The binder in this tutorial, a nanobody, covers a patch of thioredoxin made mostly of loops. An exposed tryptophan sits there between a proline and a cysteine, with acidic side chains, hydrophobic side chains and an accessible stretch of backbone nearby.

Target sequence: MMAPITGTANIDKVLTEGDVILGFSAPWCGYCRRLRPMVEKLSGEIETPIYGINVDEDEEIAKRYEVETIPTLIYFHEGKPVNRIIGYGNVGYNDLKSFVEKASQ

Starting nanobody: EVQLVESGGGLVQPGRSLTLSCAASGFDFRRYVMGWYRQAPGKQRELVAAIHNGDTYYADSVKGRFTISRDNAKNSIYLQMNSLRPEDTALYYCAAMRLSLHGSRYWGQGTQVTVSS

Backbone model:
């Protein structure tokens, strides 16, 4: 289950607690809504937690990690981004799995 | 020059209806997700409804009462607000958004909706 998170302090904290995936989206984003079921399925199949960030509430975090489009997922290891996937267009569940597998190696 | 011009706001009694309109110009209207936000005094601005290629979103507080629609030929969006309540009182803004966060987001000046007996 992809848990919502907001606020720089909360986000910085989860980045120190092991590997984490941040998903950047917005409620008005149609592609984000279509991608969500696949992200929820992924979340149930991996141990790495996935948190959802609403870019309307946390523009600074999106800017910090150079998120230029939504939806975007970023895999963090030891507080640093190590992989990202931009989730619009023809992105499918297997692309999400590959994104995680590559980052966790 | 980009313009989003809202209209249709006013003072109404609870239980009544209003239709808001927003006319857009100065940008490629079809490429944008269009939406309505509202801001009550002392509150944060919140997304009320959005429409993107026929795909719609509604905040839980307005589902079943509000309907967003879009007319690409007129470069306009509308918000039909039924069964209005005092808590719907706010300044309502038209907004144009893109999935590219690098691109511009545009805002109208807002139209006031006041629901009071």
């Amino acid at each position: 289950m992809m848990a919502p998170i907001t606020g720089t302090a909360n986000i910085d904290k989860v980045l120190t607690e092991g590997d984490v995936i941040l998903g950047f989206s917005a409620p008005w984003c149609g592609y984000c809504r279509r991608l969500r079921p696949m992200v929820e399925k992924l979340s149930g199949e991996i141990e790495t937690p996935i948190y959802g960030i609403n870019v309307d509430e946390d523009e600074e975090i999106a800017k910090r990690y150079e998120v230029e489009t939504i939806p975007t997922l970023i895999y963090f290891h030891e507080g640093k981004p190590v992989n990202r996937i931009i989730g619009y267009g023809n992105v499918g569940y297997n692309d999400l799995k590959s994104f995680v597998e590559k980052a966790s190696q | 020059e980009v313009q989003l011009v809202e209209s249709g706001g006013g003072l109404v009694q609870p239980g009544r209806s209003l239709t808001l309109s927003c006319a857009a110009s100065g940008f490629d209207f079809r490429r944008y997700v269009m939406g309505w936000y509202r801001q009550a005094p002392g509150k944060q601005r919140e997304l009320v409804a959005a429409i993107h290629n026929g795909d719609t979103y509604y905040a839980d507080s307005v589902k079943g009462r509000f309907t967003i629609s879009r007319d690409n030929a007129k470069n306009s969006i509308y918000l039909q607000m039924n069964s209005l309540r005092p808590e719907d009182t706010a300044l309502y803004y038209c907004a144009a958004m893109r999935l590219s966060l690098h691109g511009s987001r545009y805002w109208g000046q807002g139209t006031q909706v006041t629901v009071s007996s």

Residues are numbered sequentially along each chain, without an antibody numbering scheme. All structures here are computed, and the binding outcomes are predictions from them, not measurements.

At the start, binder Val33, Leu47, Ala50 and Met97 surround target Trp28, while binder Leu47 and Tyr57 rest on target Pro27. In the binder's third binding loop, CDR3, Leu99 and Leu101 form backbone hydrogen bonds with target Ile70 and Glu68, respectively. Binder Tyr37 and Arg105 engage target Asp56, and binder Asp55 pairs with target Arg34. Each mutant is built on and compared with the baseline, the best design so far.

## Mutant 1

Is the mutant with Val33→Met and Arg98→Ile expected to keep, gain or lose binding?

Prediction: Likely to lose binding. Binder Val33 lies against target Trp28, which binder Arg98 only grazes. A longer methionine may crowd the ring, but the mutant has no reliable pose, and either replacement could be responsible.

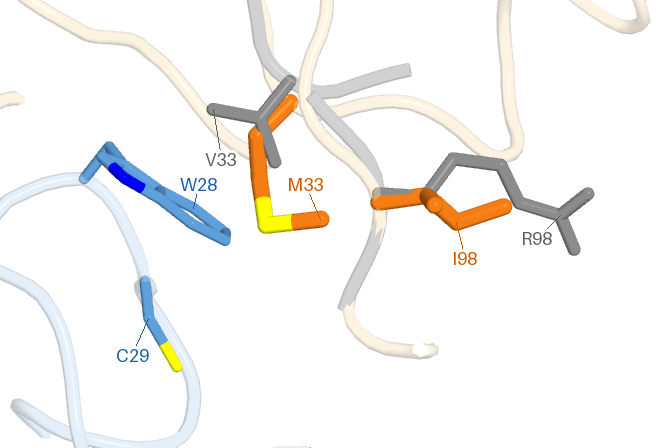
Val33→Met and Arg98→Ile beside target Trp28 and Cys29, with old side chains gray, new ones orange and target residues blue. In every panel, a dashed line is a polar contact in that particular model; a bond that most other predictions lack is treated as absent in the text.

## Mutant 2

With Leu99→Pro and Leu101→Pro, should the nanobody bind more or less avidly than the baseline?

Prediction: Less avidly. Besides their backbone bonds, binder Leu99 covers target Cys29 and Tyr31, and binder Leu101 covers target Val55, Val67, Glu68 and Ile70. Proline has a shorter reach and no backbone NH to donate, so it may weaken at least one anchor. The mutant cannot be placed with confidence.

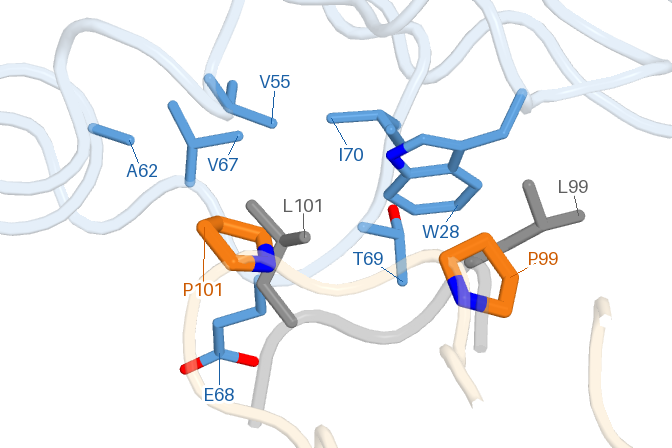
Leu99→Pro and Leu101→Pro near target Val55, Glu68 and Ile70.

## Mutant 3

Does Ser100→Lys with Leu101→Phe outperform the baseline at binding?

Prediction: No, they perform alike. Binder Ser100 only brushes target Glu68 and Thr69, whereas lysine reaches target Tyr88. Binder Phe101 keeps the backbone bond to Glu68 but lacks leucine's packing. Gain and loss may cancel, and neither replacement is kept.

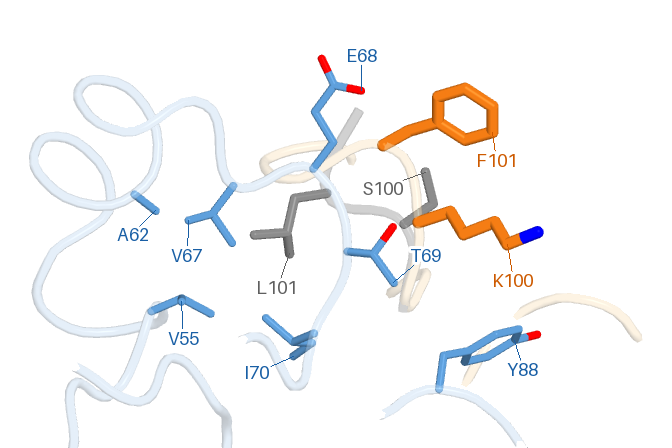
Ser100→Lys and Leu101→Phe with target Glu68, Thr69 and Tyr88.

## Mutant 4

Is binding enhanced by Tyr57→Ser and Arg105→Asp?

Prediction: No, greatly diminished. In the baseline, binder Tyr57 rests on target Pro27, and binder Arg105 forms a salt bridge with target Asp56. No dependable pose emerges, but serine plausibly leaves the proline less covered, while aspartate would bring two negative charges together.

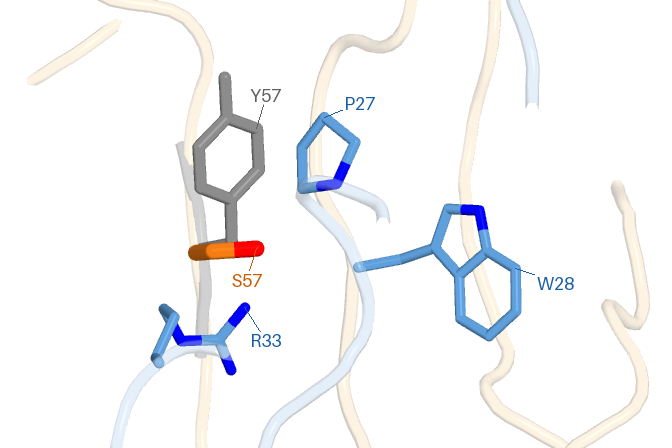
Tyr57→Ser near target Pro27, Trp28 and Arg33, with the mutant laid onto the baseline's pose.

## Mutant 5

Would you expect Leu101→Tyr and His102→Tyr to keep, gain or lose binding?

Prediction: Likely to keep it. Binder Tyr101 retains the backbone bond to target Glu68, hydrogen-bonds to the backbone of target Val55, and lies against Val55 and Glu59. Binder Tyr102 leans on Glu68, which histidine hardly reaches. These gains may only offset the lost packing on target Val67 and Ile70, and the baseline stays.

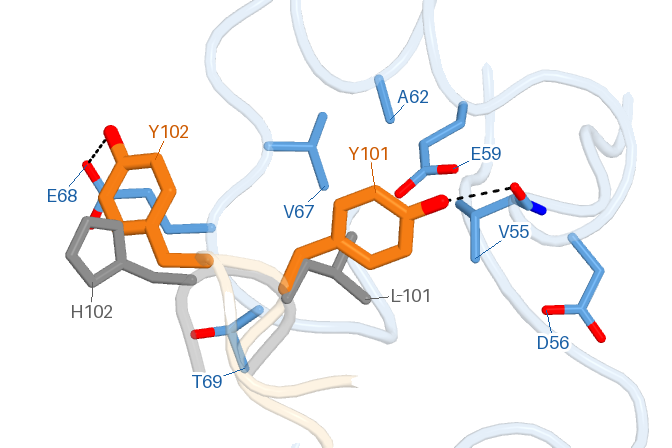
Leu101→Tyr and His102→Tyr with target Val55, Glu59 and Glu68.

## Mutant 6

Do Asp55→Glu and Arg105→Asn make the nanobody bind more or less avidly?

Prediction: Less avidly. Both original residues form salt bridges, binder Asp55 with target Arg34 and binder Arg105 with target Asp56. Glutamate keeps its charge but extends farther, and asparagine is short and neutral. Either could upset a pairing, though the modelled complex is too uncertain to show it.

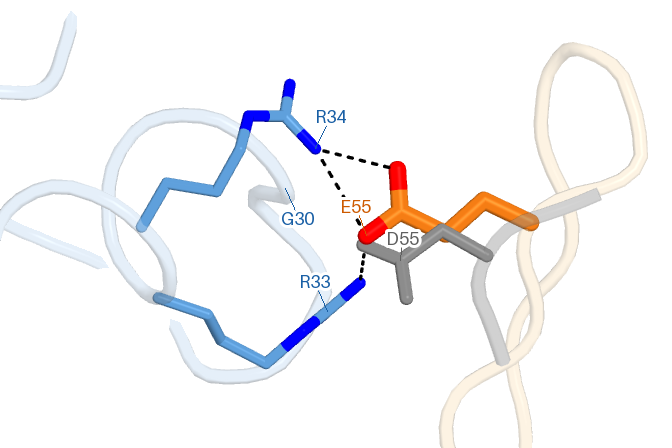
Asp55→Glu near target Gly30, Arg33 and Arg34.

## Mutant 7

Does the mutant carrying Tyr57→Gln and Leu101→Gln outperform the baseline?

Prediction: No, it underperforms by a wide margin. Binder Tyr57 and Leu101 cover nonpolar surface, at target Pro27 and around target Val55 and Ile70. Flexible, polar glutamine is probably a poor substitute at one or both sites, although its contacts remain unresolved.

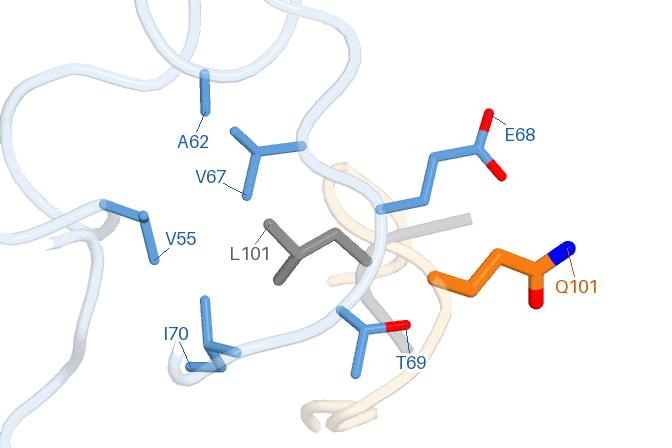
Leu101→Gln among target Val55, Val67, Glu68 and Ile70.

## Mutant 8

Do Met97→Val and Leu99→Trp enhance binding?

Prediction: No, they diminish it. Binder Met97 touches target Trp28, and binder Leu99 fits against target Cys29 and Tyr31. Valine may be too short for the first job, or tryptophan too bulky for the second. Without a trustworthy pose, both ideas are conjecture.

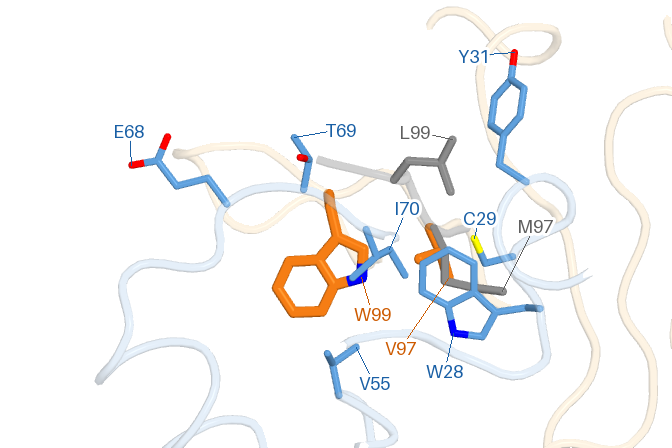
Met97→Val and Leu99→Trp near target Trp28, Cys29 and Tyr31, with the mutant laid onto the baseline's pose.

## Mutant 9

Is binding likely to be kept, gained or lost with Ser100→His and Leu101→Phe?

Prediction: Likely kept. Binder His100 settles against target Thr69 and Tyr88, making more contact than serine. Binder Phe101 preserves the backbone bond and packing on target Val67, Glu68 and Ile70, but misses Val55. As in mutant 3, reaching Tyr88 comes with no net gain, and the baseline stands.

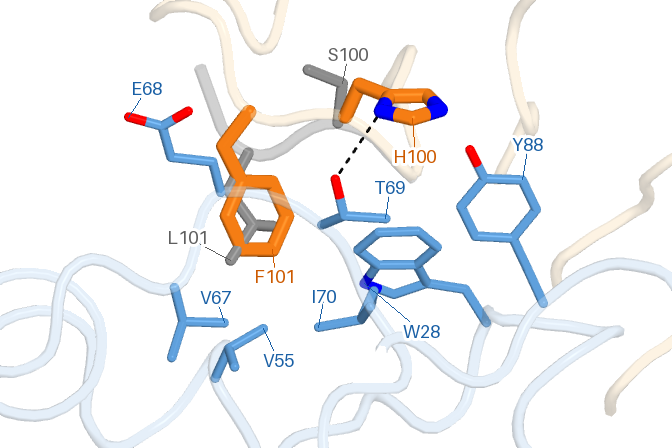
Ser100→His and Leu101→Phe with target Glu68, Thr69, Ile70 and Tyr88.

## Mutant 10

Should Tyr57→Val with Met97→Ile bind more or less avidly than the baseline?

Prediction: Far less avidly. Both new side chains branch near the backbone and may fall short of target Pro27 and Trp28, which the old ones reach. No convincing pose is found. Every large loss so far removes the ring at binder position 57, which suggests that it matters, though it is never replaced alone.

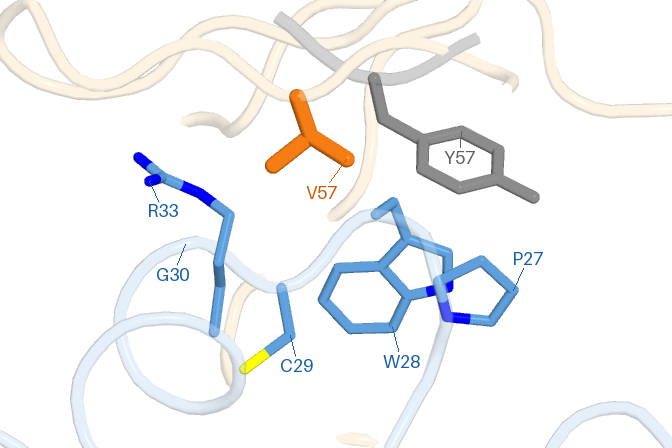
Tyr57→Val beside target Pro27, Trp28 and Arg33.

## Mutant 11

Does Val33→Trp with Thr56→Gly outperform the baseline?

Prediction: No, it underperforms. Tryptophan may not fit where binder Val33 meets target Trp28. Binder Thr56 only skims target Arg33, but glycine could loosen its loop, CDR2. The mutant's placement is too doubtful to separate these explanations.

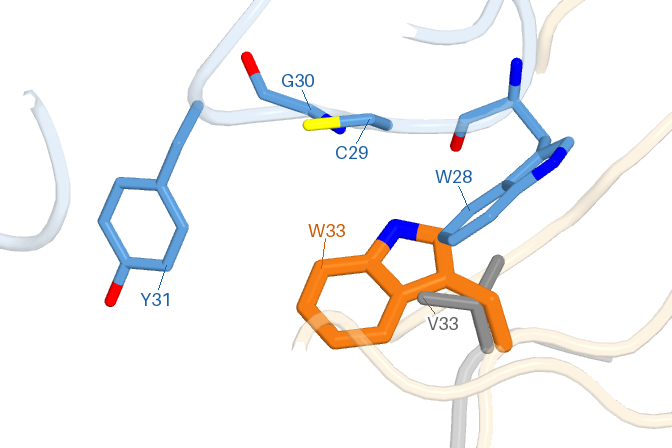
Val33→Trp near target Trp28, Cys29 and Tyr31.

## Mutant 12

Is binding enhanced by Thr56→Ile and Arg105→Tyr?

Prediction: No, essentially unaltered. Binder Tyr105 gives up the salt bridge but packs against and hydrogen-bonds to both target Trp28 and Asp56, apparently a fair exchange. Binder Ile56, like threonine, scarcely meets target Arg33, and binder Asp55 gains contact with target Gly30. The pair is not adopted.

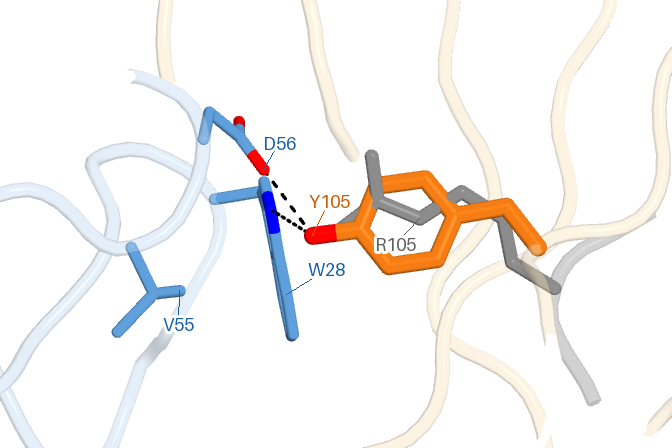
Arg105→Tyr with target Trp28, Val55 and Asp56.

## Mutant 13

Should the mutant with Arg98→Glu and Arg105→Lys keep, gain or lose binding?

Prediction: Likely to keep it. Binder Lys105 preserves the salt bridge to target Asp56. Binder position 98 hardly touches target Trp28, perhaps explaining why it tolerates a reversed charge. Binder His52 gains a hydrogen bond to the backbone of target Gly30, while binder Tyr37 loses its bond to Asp56. The baseline is unchanged.

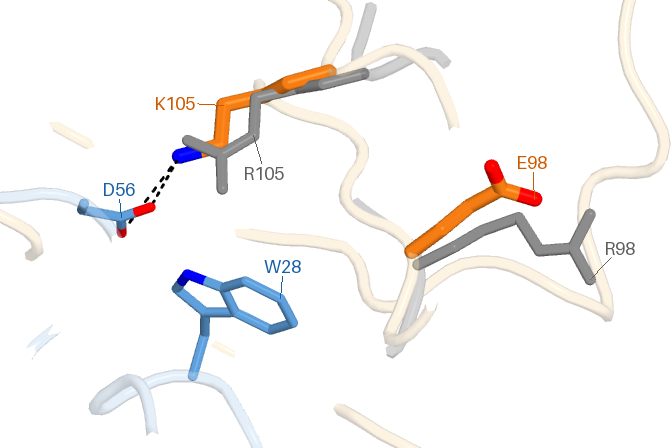
Arg98→Glu and Arg105→Lys near target Trp28 and Asp56.

## Mutant 14

With Val33→Tyr and Ala50→Thr, is binding more or less avid?

Prediction: Less avid. Both binder positions contact target Trp28 before and after, so the contacts do not explain the loss. Still, methionine, tryptophan and tyrosine at position 33 all appear in mutants predicted to be weaker, hinting that a compact residue fits best.

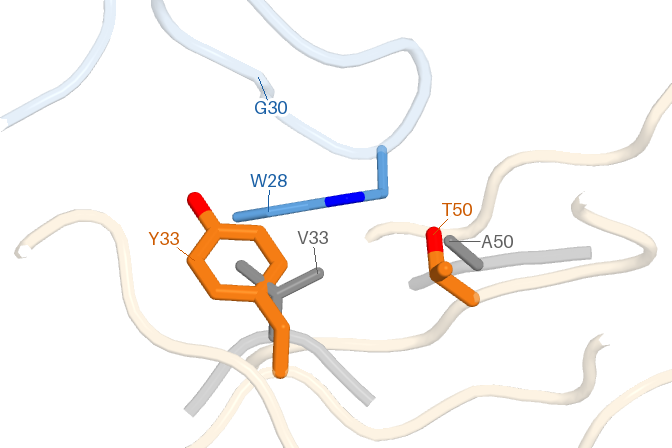
Val33→Tyr and Ala50→Thr beside target Trp28 and Gly30.

## Mutant 15

Does Thr56→Val with Arg105→Lys outperform the baseline?

Prediction: No, they perform alike. Lysine again maintains the salt bridge to target Asp56, and binder position 56 stays at the fringe, by target Arg33. The starting design remains the baseline.

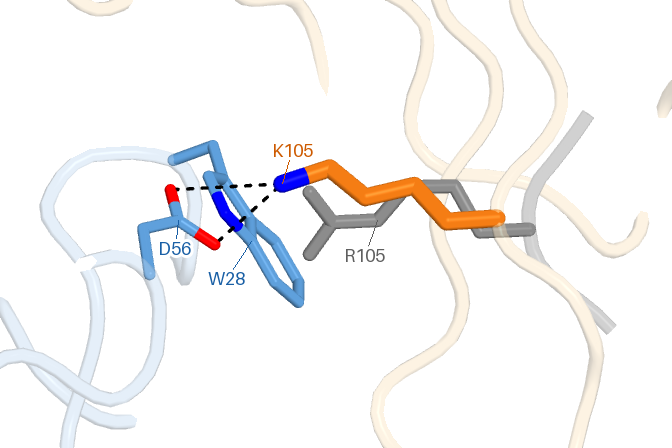
Arg105→Lys with target Trp28 and Asp56.

## Mutant 16

Is binding enhanced by Tyr57→Trp and Leu99→Pro?

Prediction: Yes, enhanced, and both replacements enter the baseline. Binder Trp57 still rests on target Pro27, perhaps covering it better with its broader ring system. Binder Pro99 gives up leucine's packing on target Cys29 and Tyr31 but keeps the backbone bond to Ile70, which proline can accept through its carbonyl. It may also stiffen the loop.

Neither replacement can take sole credit. Since Pro99 is tolerated here, suspicion in mutant 2 shifts toward Pro101.

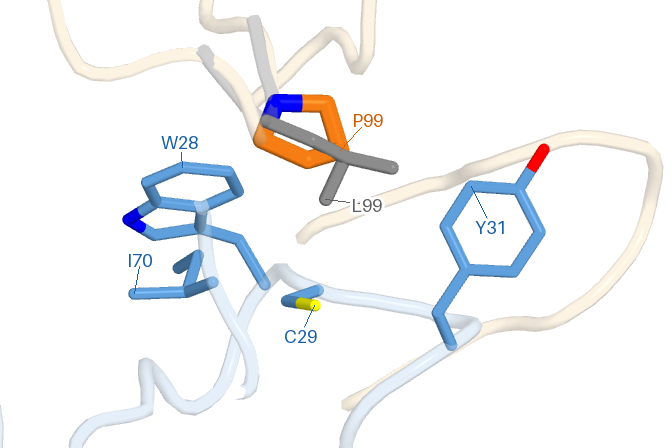
Leu99→Pro among target Trp28, Cys29, Tyr31 and Ile70.

## Mutant 17

On this new baseline, should Gly103→Leu and Arg105→Tyr keep, gain or lose binding?

Prediction: Likely to gain binding, and both are carried forward. Binder Gly103 has no steady contact, whereas leucine nestles against target Trp28, Val55, Glu68 and Ile70. It also takes over the backbone bond to Glu68 from binder Leu101, which loses its packing there. Binder Tyr105 lies against target Trp28 and trades the Asp56 salt bridge for a hydrogen bond.

Elsewhere, binder Asp55 switches from target Arg34 to Arg33, and binder Tyr37 and Ser100 gain packing on target Asp56 and Thr69, respectively. Given the neutral outcome with Tyr105 in mutant 12, filling the hydrophobic patch is a plausible cause, but the two replacements may cooperate.

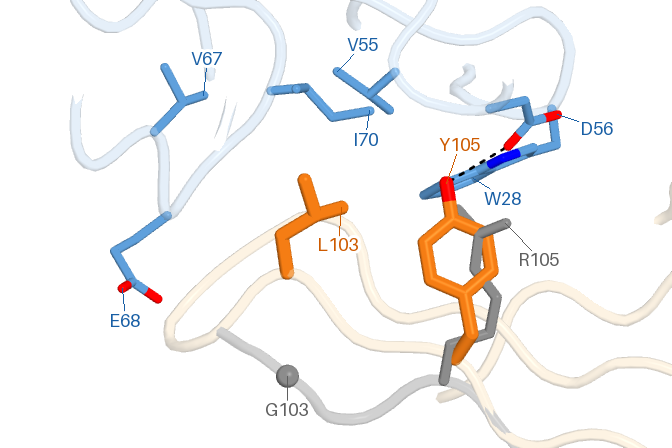
Gly103→Leu and Arg105→Tyr near target Trp28, Val55, Asp56, Glu68 and Ile70, with the old binder laid onto the new pose.

## Mutant 18

Do His52→Lys and Leu101→Pro make the nanobody bind more or less avidly than the baseline?

Prediction: More avidly, and both are kept. Binder position 52 has no lasting contact before or after, and position 101 only brushes target Glu68 and Thr69. Binder Pro99 gains packing on target Ile70 and loses it on Tyr88, while binder Trp57 and Leu103 lose packing on target Arg33 and Glu68, respectively.

These contacts do not readily explain the gain. With Leu103 now supplying the backbone bond, Pro101 may be free to steady the loop without the cost suspected in mutant 2.

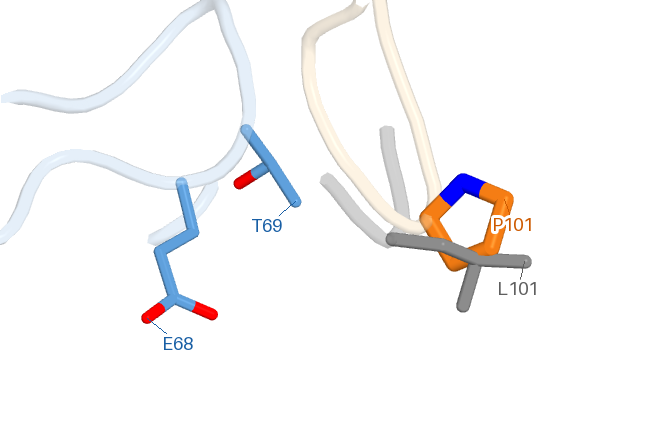
Leu101→Pro beside target Glu68 and Thr69.

## The resulting design

Mutant 18 is the best design overall, predicted to bind far better than the start and with a confidently modelled interface. It carries His52→Lys, Tyr57→Trp, Leu99→Pro, Leu101→Pro, Gly103→Leu and Arg105→Tyr.

Final sequence: EVQLVESGGGLVQPGRSLTLSCAASGFDFRRYVMGWYRQAPGKQRELVAAIKNGDTWYADSVKGRFTISRDNAKNSIYLQMNSLRPEDTALYYCAAMRPSPHLSYYWGQGTQVTVSS

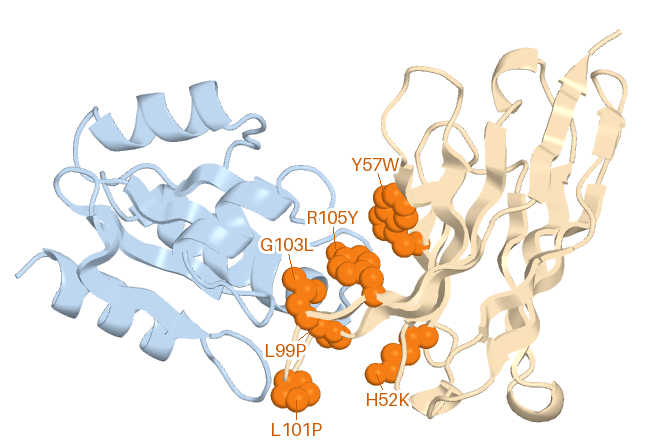
The whole final complex, with the target pale blue, the binder pale orange and side chains that differ from the start as orange spheres.

## What this target wants

The predictions favor a binder that encloses target Trp28, using compact residues at positions 33 and 50 and the hydrophobic surfaces of Leu47, Met97, Pro99, Leu103 and Tyr105. They favor an aromatic ring at binder position 57 over target Pro27. Target Asp56 is best given a positive or hydrogen-bonding partner with enough reach, such as arginine, lysine or tyrosine at binder position 105.

In CDR3, the favored arrangement has backbone bonds to target Ile70 and Glu68, with a leucine covering target Val55 and Ile70. Proline appears suitable where it leaves those bonds intact.

Because the replacements come in pairs, the cautions are inferences. The predictions argue against enlarging binder position 33, removing the ring at 57, putting valine or isoleucine at 97, placing a short polar or acidic residue at 105, and introducing proline at 101 while that position still supplies the backbone bond to target Glu68.